Designing a nanobody against Cas2

Target, CRISPR-associated endoribonuclease Cas2: MFVVMAYDINVKRVNKALKIGRRYLSWTQNSLFEGELTKAQLAKLKAELKKVIKEDEDSIVFYLVRRPQYMERQVMGKEKGELGLIL

Starting nanobody: QVQLQESGGGLVQAGGSLKLSCTASGLTESIFVLGWFRQIARKKREFVASIYLYLPLTNYLDSVKGRFIISRDDAKNTLYLQMNSLKPEDTAVYYCAARPFGKFSNDADDYKYWGQGTQVTVSS

Modelled complex:
Amino acid sequence: MFVVMAYDINVKRVNKALKIGRRYLSWTQNSLFEGELTKAQLAKLKAELKKVIKEDEDSIVFYLVRRPQYMERQVMGKEKGELGLIL
Amino acid sequence: QVQLQESGGGLVQAGGSLKLSCTASGLTESIFVLGWFRQIARKKREFVASIYLYLPLTNYLDSVKGRFIISRDDAKNTLYLQMNSLKPEDTAVYYCAARPFGKFSNDADDYKYWGQGTQVTVSS
């Protein structure tokens, strides 16, 4: 499945999160990652990120895209609205 | 067949503004991202900004963030780049481009369809 991940993570933790994200996805500018993941890879990515983020401060949004027009939005941590528009 | 056509380039003084337009025709369901690139002389095309067609996300080159605004009008199939606080370093040929679904980066090589470009010249 195609995954777009947007994040807003405190600078104290962001470098560790980026290192994790780069193992699964391609980093783009403005706090975005993109790539194709299996369900198992997505679950592993989420598990690793959960160990790094502070859920009451940090925010990660996953867009799971099966076709260009069909997506599912999932939030880890704090809901901060549309992170791509903020960043 | 996807066709992209840029317009709105020109000569402007530093500190000024321009708004670029890109009309798109023949966009297929496989196109996921529209973007702007720029090219200075013989250098590689540099990513400037992108907008996702089906997600509420945009992306910007760090040096233009806060000065440039990408937007689109779906009814007119038109992509825009509002360029404010222009600097001489922004002088380039600006290209509209489209990235298909299944590509993952803002590298120019991941963008399949391109316009012919519009010249922007910022005088000091």

The site is mostly β-strand, with hydrophobic target residues F2, V4, L32, Y63 and V65 and the acidic E34. The binder meets it with all three CDR loops and some framework. Every structure and binding outcome here is computed, and none is measured.

Numbering is sequential along each chain, and residues are the binder's unless marked as the target's. Each mutant is built on and compared with the incumbent, the best design so far.

1. What outcome is expected from T58→V, K103→W and F104→L? In CDR2, T58 grazes target L32 and G84. In CDR3, K103 grazes target F2 and E34, while F104 rests on target F2, E34, G35 and E36. Result: Predicted binding is greatly impaired, and the incumbent stays. No reliable pose emerges, and no single mutation can be blamed.

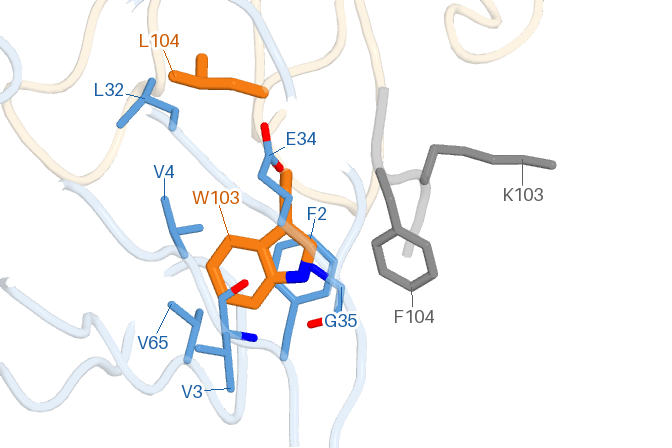
F104→L and K103→W overlaid on the incumbent's pose near target F2 and E34, with old side chains gray, new ones orange and target residues blue. Here and below, any dashes link polar atoms that lie close in one sampled model; the text goes by what most predictions agree on, which may be fewer bonds.

2. What do F32→I, T58→Q and F104→Y do to binding? F32, in CDR1, lies against target F2, V65 and P68; the others sit as above. Result: They weaken predicted binding and are dropped. Q58 gains a backbone hydrogen bond to target G84, but I32 loses steady contact and Y104 only brushes target S26, W27 and T28. Lost aromatic packing around target F2 may explain the decline.

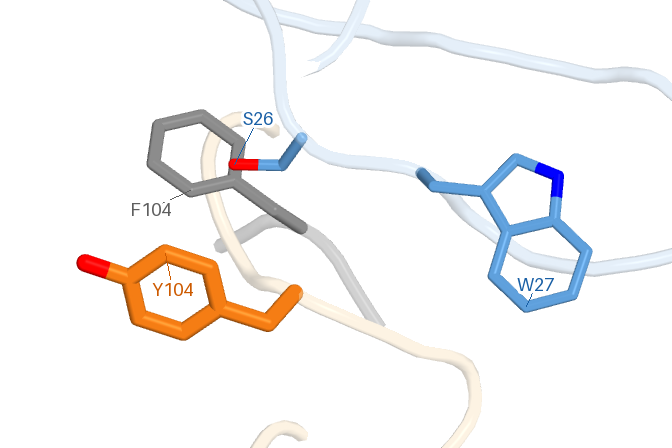
F104→Y near target S26 and W27, with the incumbent overlaid on the new pose.

3. Does K103→F alone, at the fringe of target F2 and E34, affect binding? Result: It seems to: modelled binding weakens sharply, so K103 stays. No dependable pose is found. An aromatic ring may be too bulky here, which would also fit mutant 1.

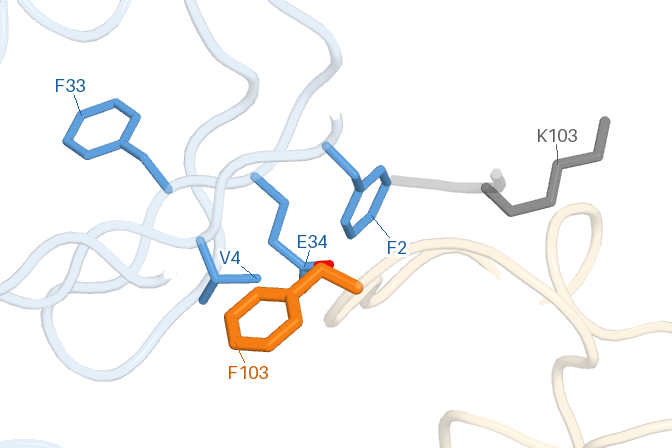
K103→F overlaid on the incumbent's pose near target F2 and E34.

4. Were the binder to carry T58→I, K103→I and S105→G, how would it fare? All three original residues make only light contact, S105 with target T28. Result: It is predicted to fare better and becomes the incumbent. I58 and I103 remain peripheral, but the G105 backbone hydrogen-bonds to target E34, the Y60 backbone bonds to target Q29, and N106 meets target T28. Glycine may let CDR3 settle closer, though its effect is not isolated.

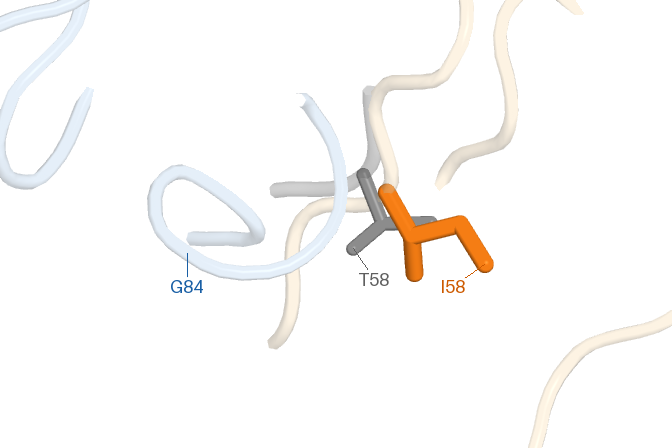
T58→I beside target G84.

5. Should F104→P count as a gain, a loss or neither? F104 now covers target F2, S26, E34 and G35. Result: It is a predicted gain and is carried forward. P104 keeps contact with target S26 and E34, and F32 reaches target V4. Proline restricts the backbone and may hold CDR3 in a favorable shape.

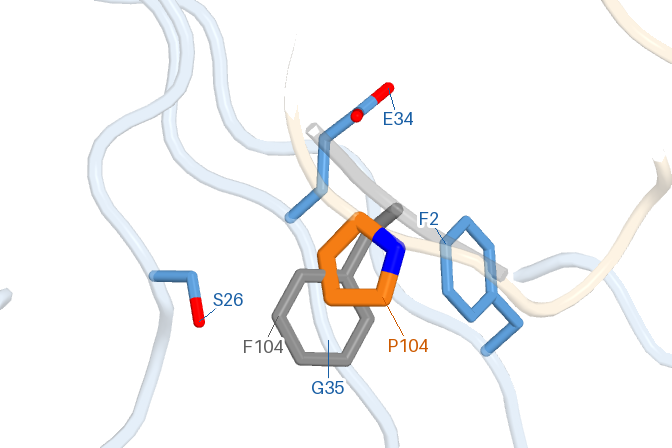
F104→P among target F2, S26, E34 and G35.

6. Suppose Y52→F, Y54→F and L55→A were present in CDR2: would binding be poorer or better? Y52 hydrogen-bonds to target E34, Y54 lies on target P68 and Q69, and L55 nestles against target V4, Y63 and M71. Result: Predicted binding is far poorer, and the incumbent stays. With no reliable pose, the lost Y52 hydroxyl and the smaller side chain at 55 are only plausible causes.

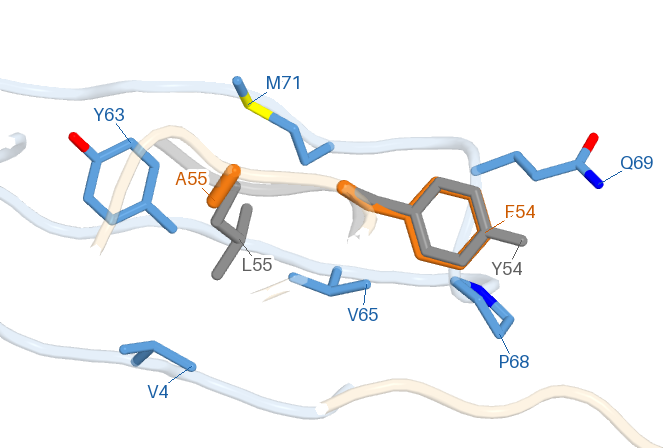
Y54→F and L55→A overlaid on the incumbent's pose near target Y63, P68 and M71.

7. What outcome is expected from Y52→D, R99→Y and F101→P? Y52 bonds to target E34. In CDR3, R99 forms a salt bridge with that glutamate, and F101 contacts target F2, V65, R67 and P68. Result: Computed binding is severely impaired, so none is kept. The pose is uncertain. Replacing the glutamate's partners, one with a like charge, probably hurts, as may losing the F101 ring.

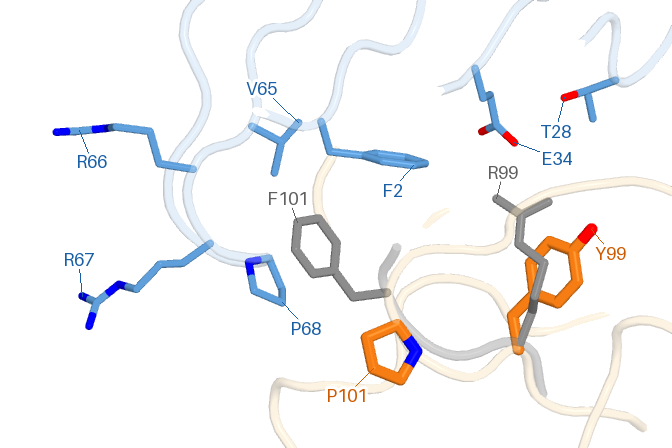
F101→P and R99→Y overlaid on the incumbent's pose near target F2, E34 and V65.

8. What does I31→L do to binding? This CDR1 residue has no lasting target contact. Result: It greatly weakens predicted binding and is dropped. L31 reaches target F2, but F32 leaves target P68 and G105 loses its bond to target E34. The new contact may come at the cost of shifting both loops.

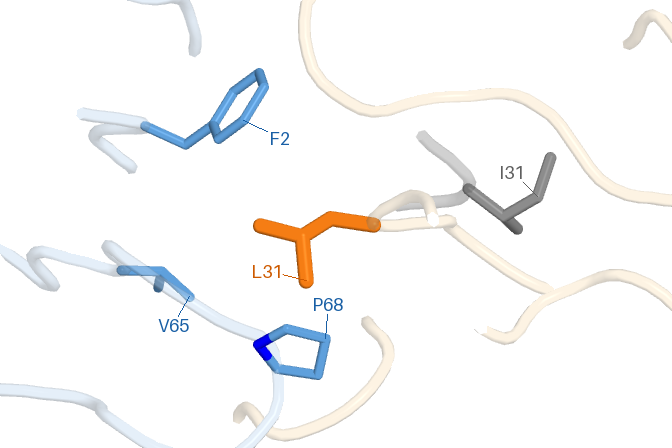
I31→L near target F2 and P68, with the incumbent overlaid on the new pose.

9. Do L55→I, P100→L and A108→V affect binding? L55 touches target V4, Y63 and M71; the two CDR3 residues make no steady contact. Result: They seem to: modelled binding improves, giving a new incumbent. I55 keeps the same partners, while L100 and V108 stay off the target. L57 and the Y60 backbone now engage target L87, and G105 adds a bond to target T28, although a few other contacts lapse. The benefit may be indirect.

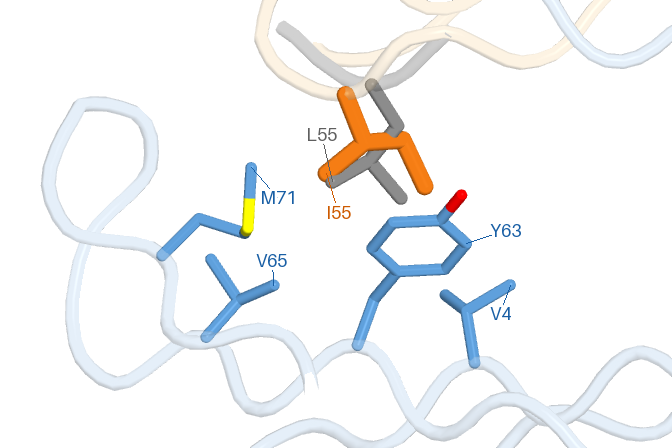
L55→I against target V4, Y63 and M71.

10. Were the binder to carry I58→T, F101→L and P104→A, how would it fare? I58 now pairs backbone to backbone with target L85 and L87. F101 sits as before, and P104 touches target F2, S26 and E34. Result: It is predicted to fare worse, and the incumbent stays. L101 keeps the ring's partners, but A104 loses target S26, and both T58 and Y60 lose their backbone pairing. Loosening from the target's last strand is a plausible cause.

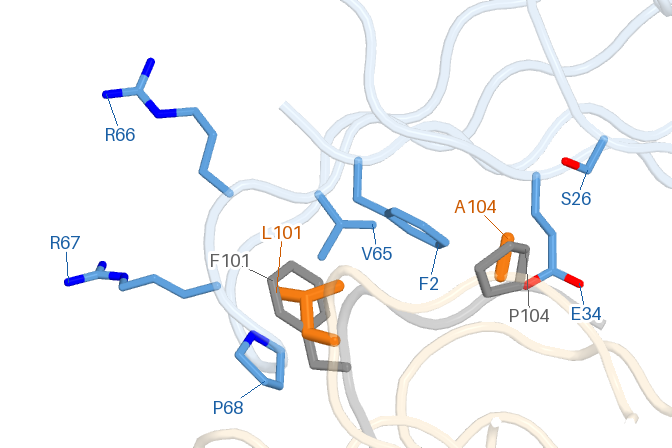
F101→L and P104→A near target F2, S26, E34 and P68.

11. Should I55→L, I58→T and G105→S together count as a gain, a loss or neither? I55 and I58 sit as just described, and the G105 backbone bonds to target T28 and E34. Result: They are a large predicted loss and are dropped. No trustworthy pose emerges. The reversions at 58 and 105 may disturb backbone hydrogen bonding in both loops.

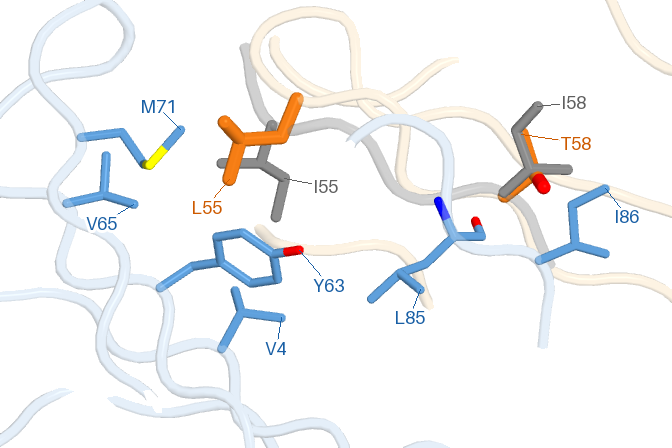
I55→L and I58→T overlaid on the incumbent's pose near target Y63 and L85.

12. Suppose only I55→L were present, against target V4, Y63 and M71: would binding be poorer or better? Result: Predicted binding is about as good as before, and I55 stays. Leucine keeps those contacts and adds target V65. This suggests that the other mutations drive the outcomes of mutants 9 and 11.

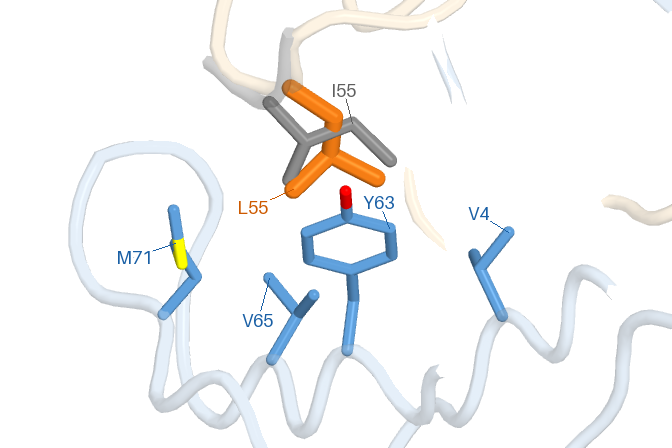
I55→L against target V4, Y63, V65 and M71.

13. What outcome is expected from R99→M, at the salt bridge with target E34? Result: Computed binding is greatly impaired, so R99 stays. The mutant has no reliable pose. Methionine is long but uncharged, which suggests that arginine's charge and hydrogen bonding matter.

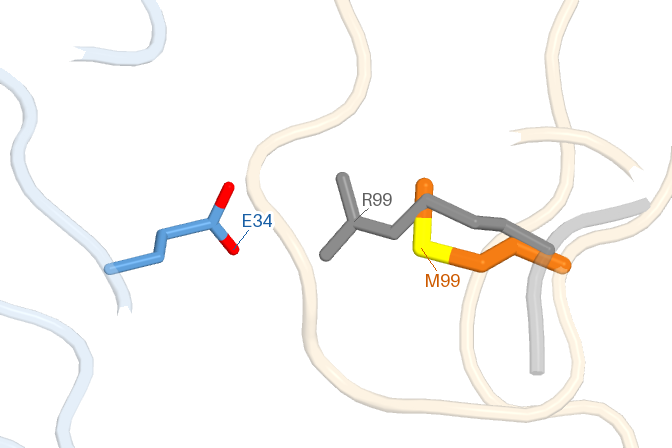
R99→M overlaid on the incumbent's pose beside target E34.

14. What do S30→D, I58→L and P104→L do to binding? S30, in CDR1, lacks steady contact; I58 pairs with target L85 and L87, and P104 meets target F2, S26 and E34. Result: They weaken predicted binding and are dropped. D30 grazes target P68, L58 trades its pairing for contact with target I86, and L104 exchanges target S26 for G35. Losing strand-friendly isoleucine or rigid proline may be responsible.

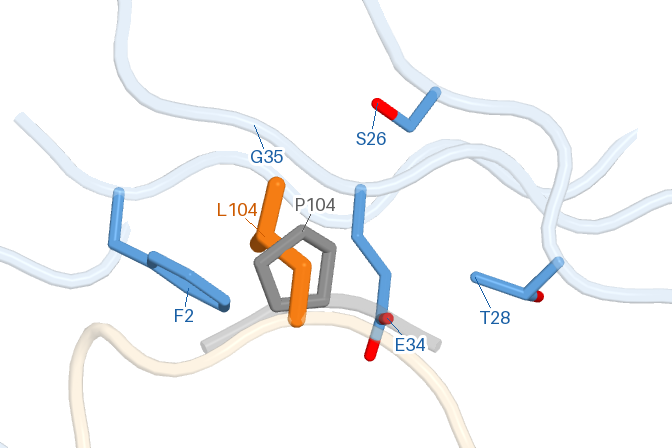
P104→L near target F2, S26, E34 and G35.

15. Do P56→W, I58→W and N59→L affect binding? In CDR2, P56 touches target Y63, I58 follows the target's last strand, and N59 meets target Q29. Result: They seem to: modelled binding falls steeply, and the incumbent stays. L59 adds target L32, but both tryptophans only skim the surface and the pairing at 58 disappears. The rings are probably too large to fit.

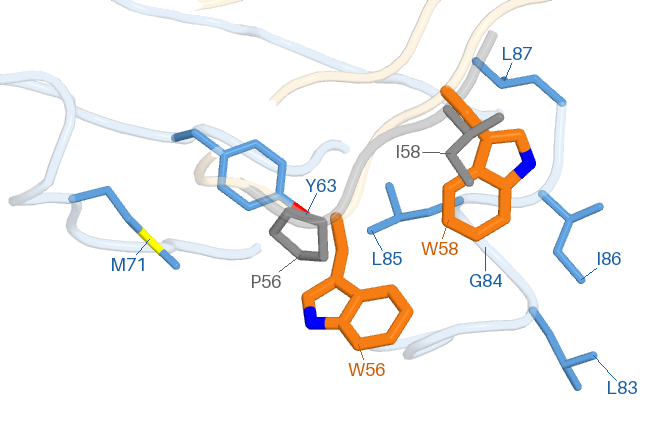
I58→W and P56→W near target Y63, L85, I86 and L87.

16. Were the binder to carry S30→T, L57→F and P104→N, how would it fare? L57 lies against target L32, L85 and L87; the others sit as in mutant 14. Result: It is predicted to fare far worse and is dropped. T30 meets target P68, F57 spreads toward target V4, A6 and Y63, and N104 hydrogen-bonds to target S26. Meanwhile F32, I55 and G105 lose target P68, M71 and T28, respectively. These trades do not clearly explain so large a decline.

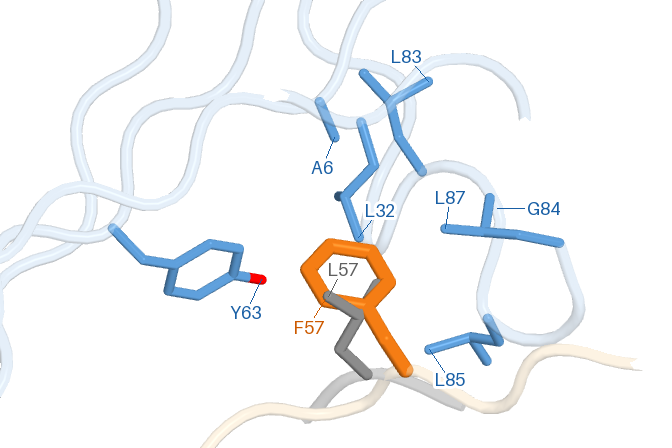
L57→F among target A6, L32, Y63 and L87.

The best design is mutant 9, predicted to bind far better than the start, with a confidently modelled interface. It carries L55→I, T58→I, P100→L, K103→I, F104→P, S105→G and A108→V.

Final sequence: QVQLQESGGGLVQAGGSLKLSCTASGLTESIFVLGWFRQIARKKREFVASIYLYIPLINYLDSVKGRFIISRDDAKNTLYLQMNSLKPEDTAVYYCAARLFGIPGNDVDDYKYWGQGTQVTVSS

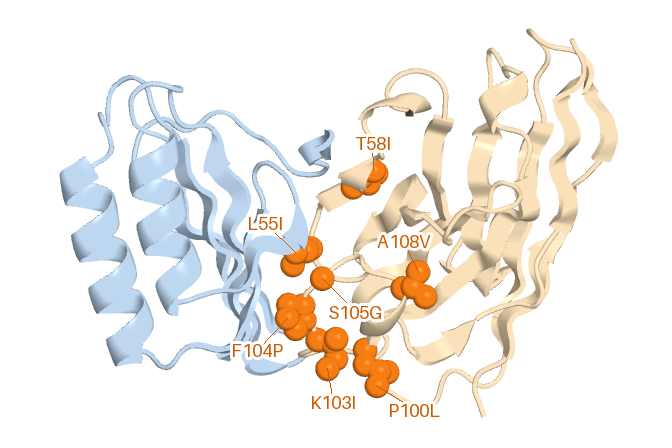
The final complex, with Cas2 pale blue, the binder pale orange and side chains that differ from the start as orange spheres.

The predictions favor a binder that surrounds target E34 with polar partners: positively charged R99, the Y52 hydroxyl and the G105 backbone. Of these, only R99 is tested alone. They also favor aromatic F32 and F101 over target F2, V65 and P68, and either isoleucine or leucine at 55 against target V4, Y63 and M71.

Backbone shape appears to matter too. The favored design has proline at 104, glycine at 105, and β-branched I58 pairing, alongside Y60, with the target's last strand. L100 and V108 may help indirectly.

The predictions argue against removing the charge at 99, an aromatic ring at 103 and leucine at 31. Less certainly, since the evidence comes from combined mutations, they also argue against bulky rings at 56 to 58.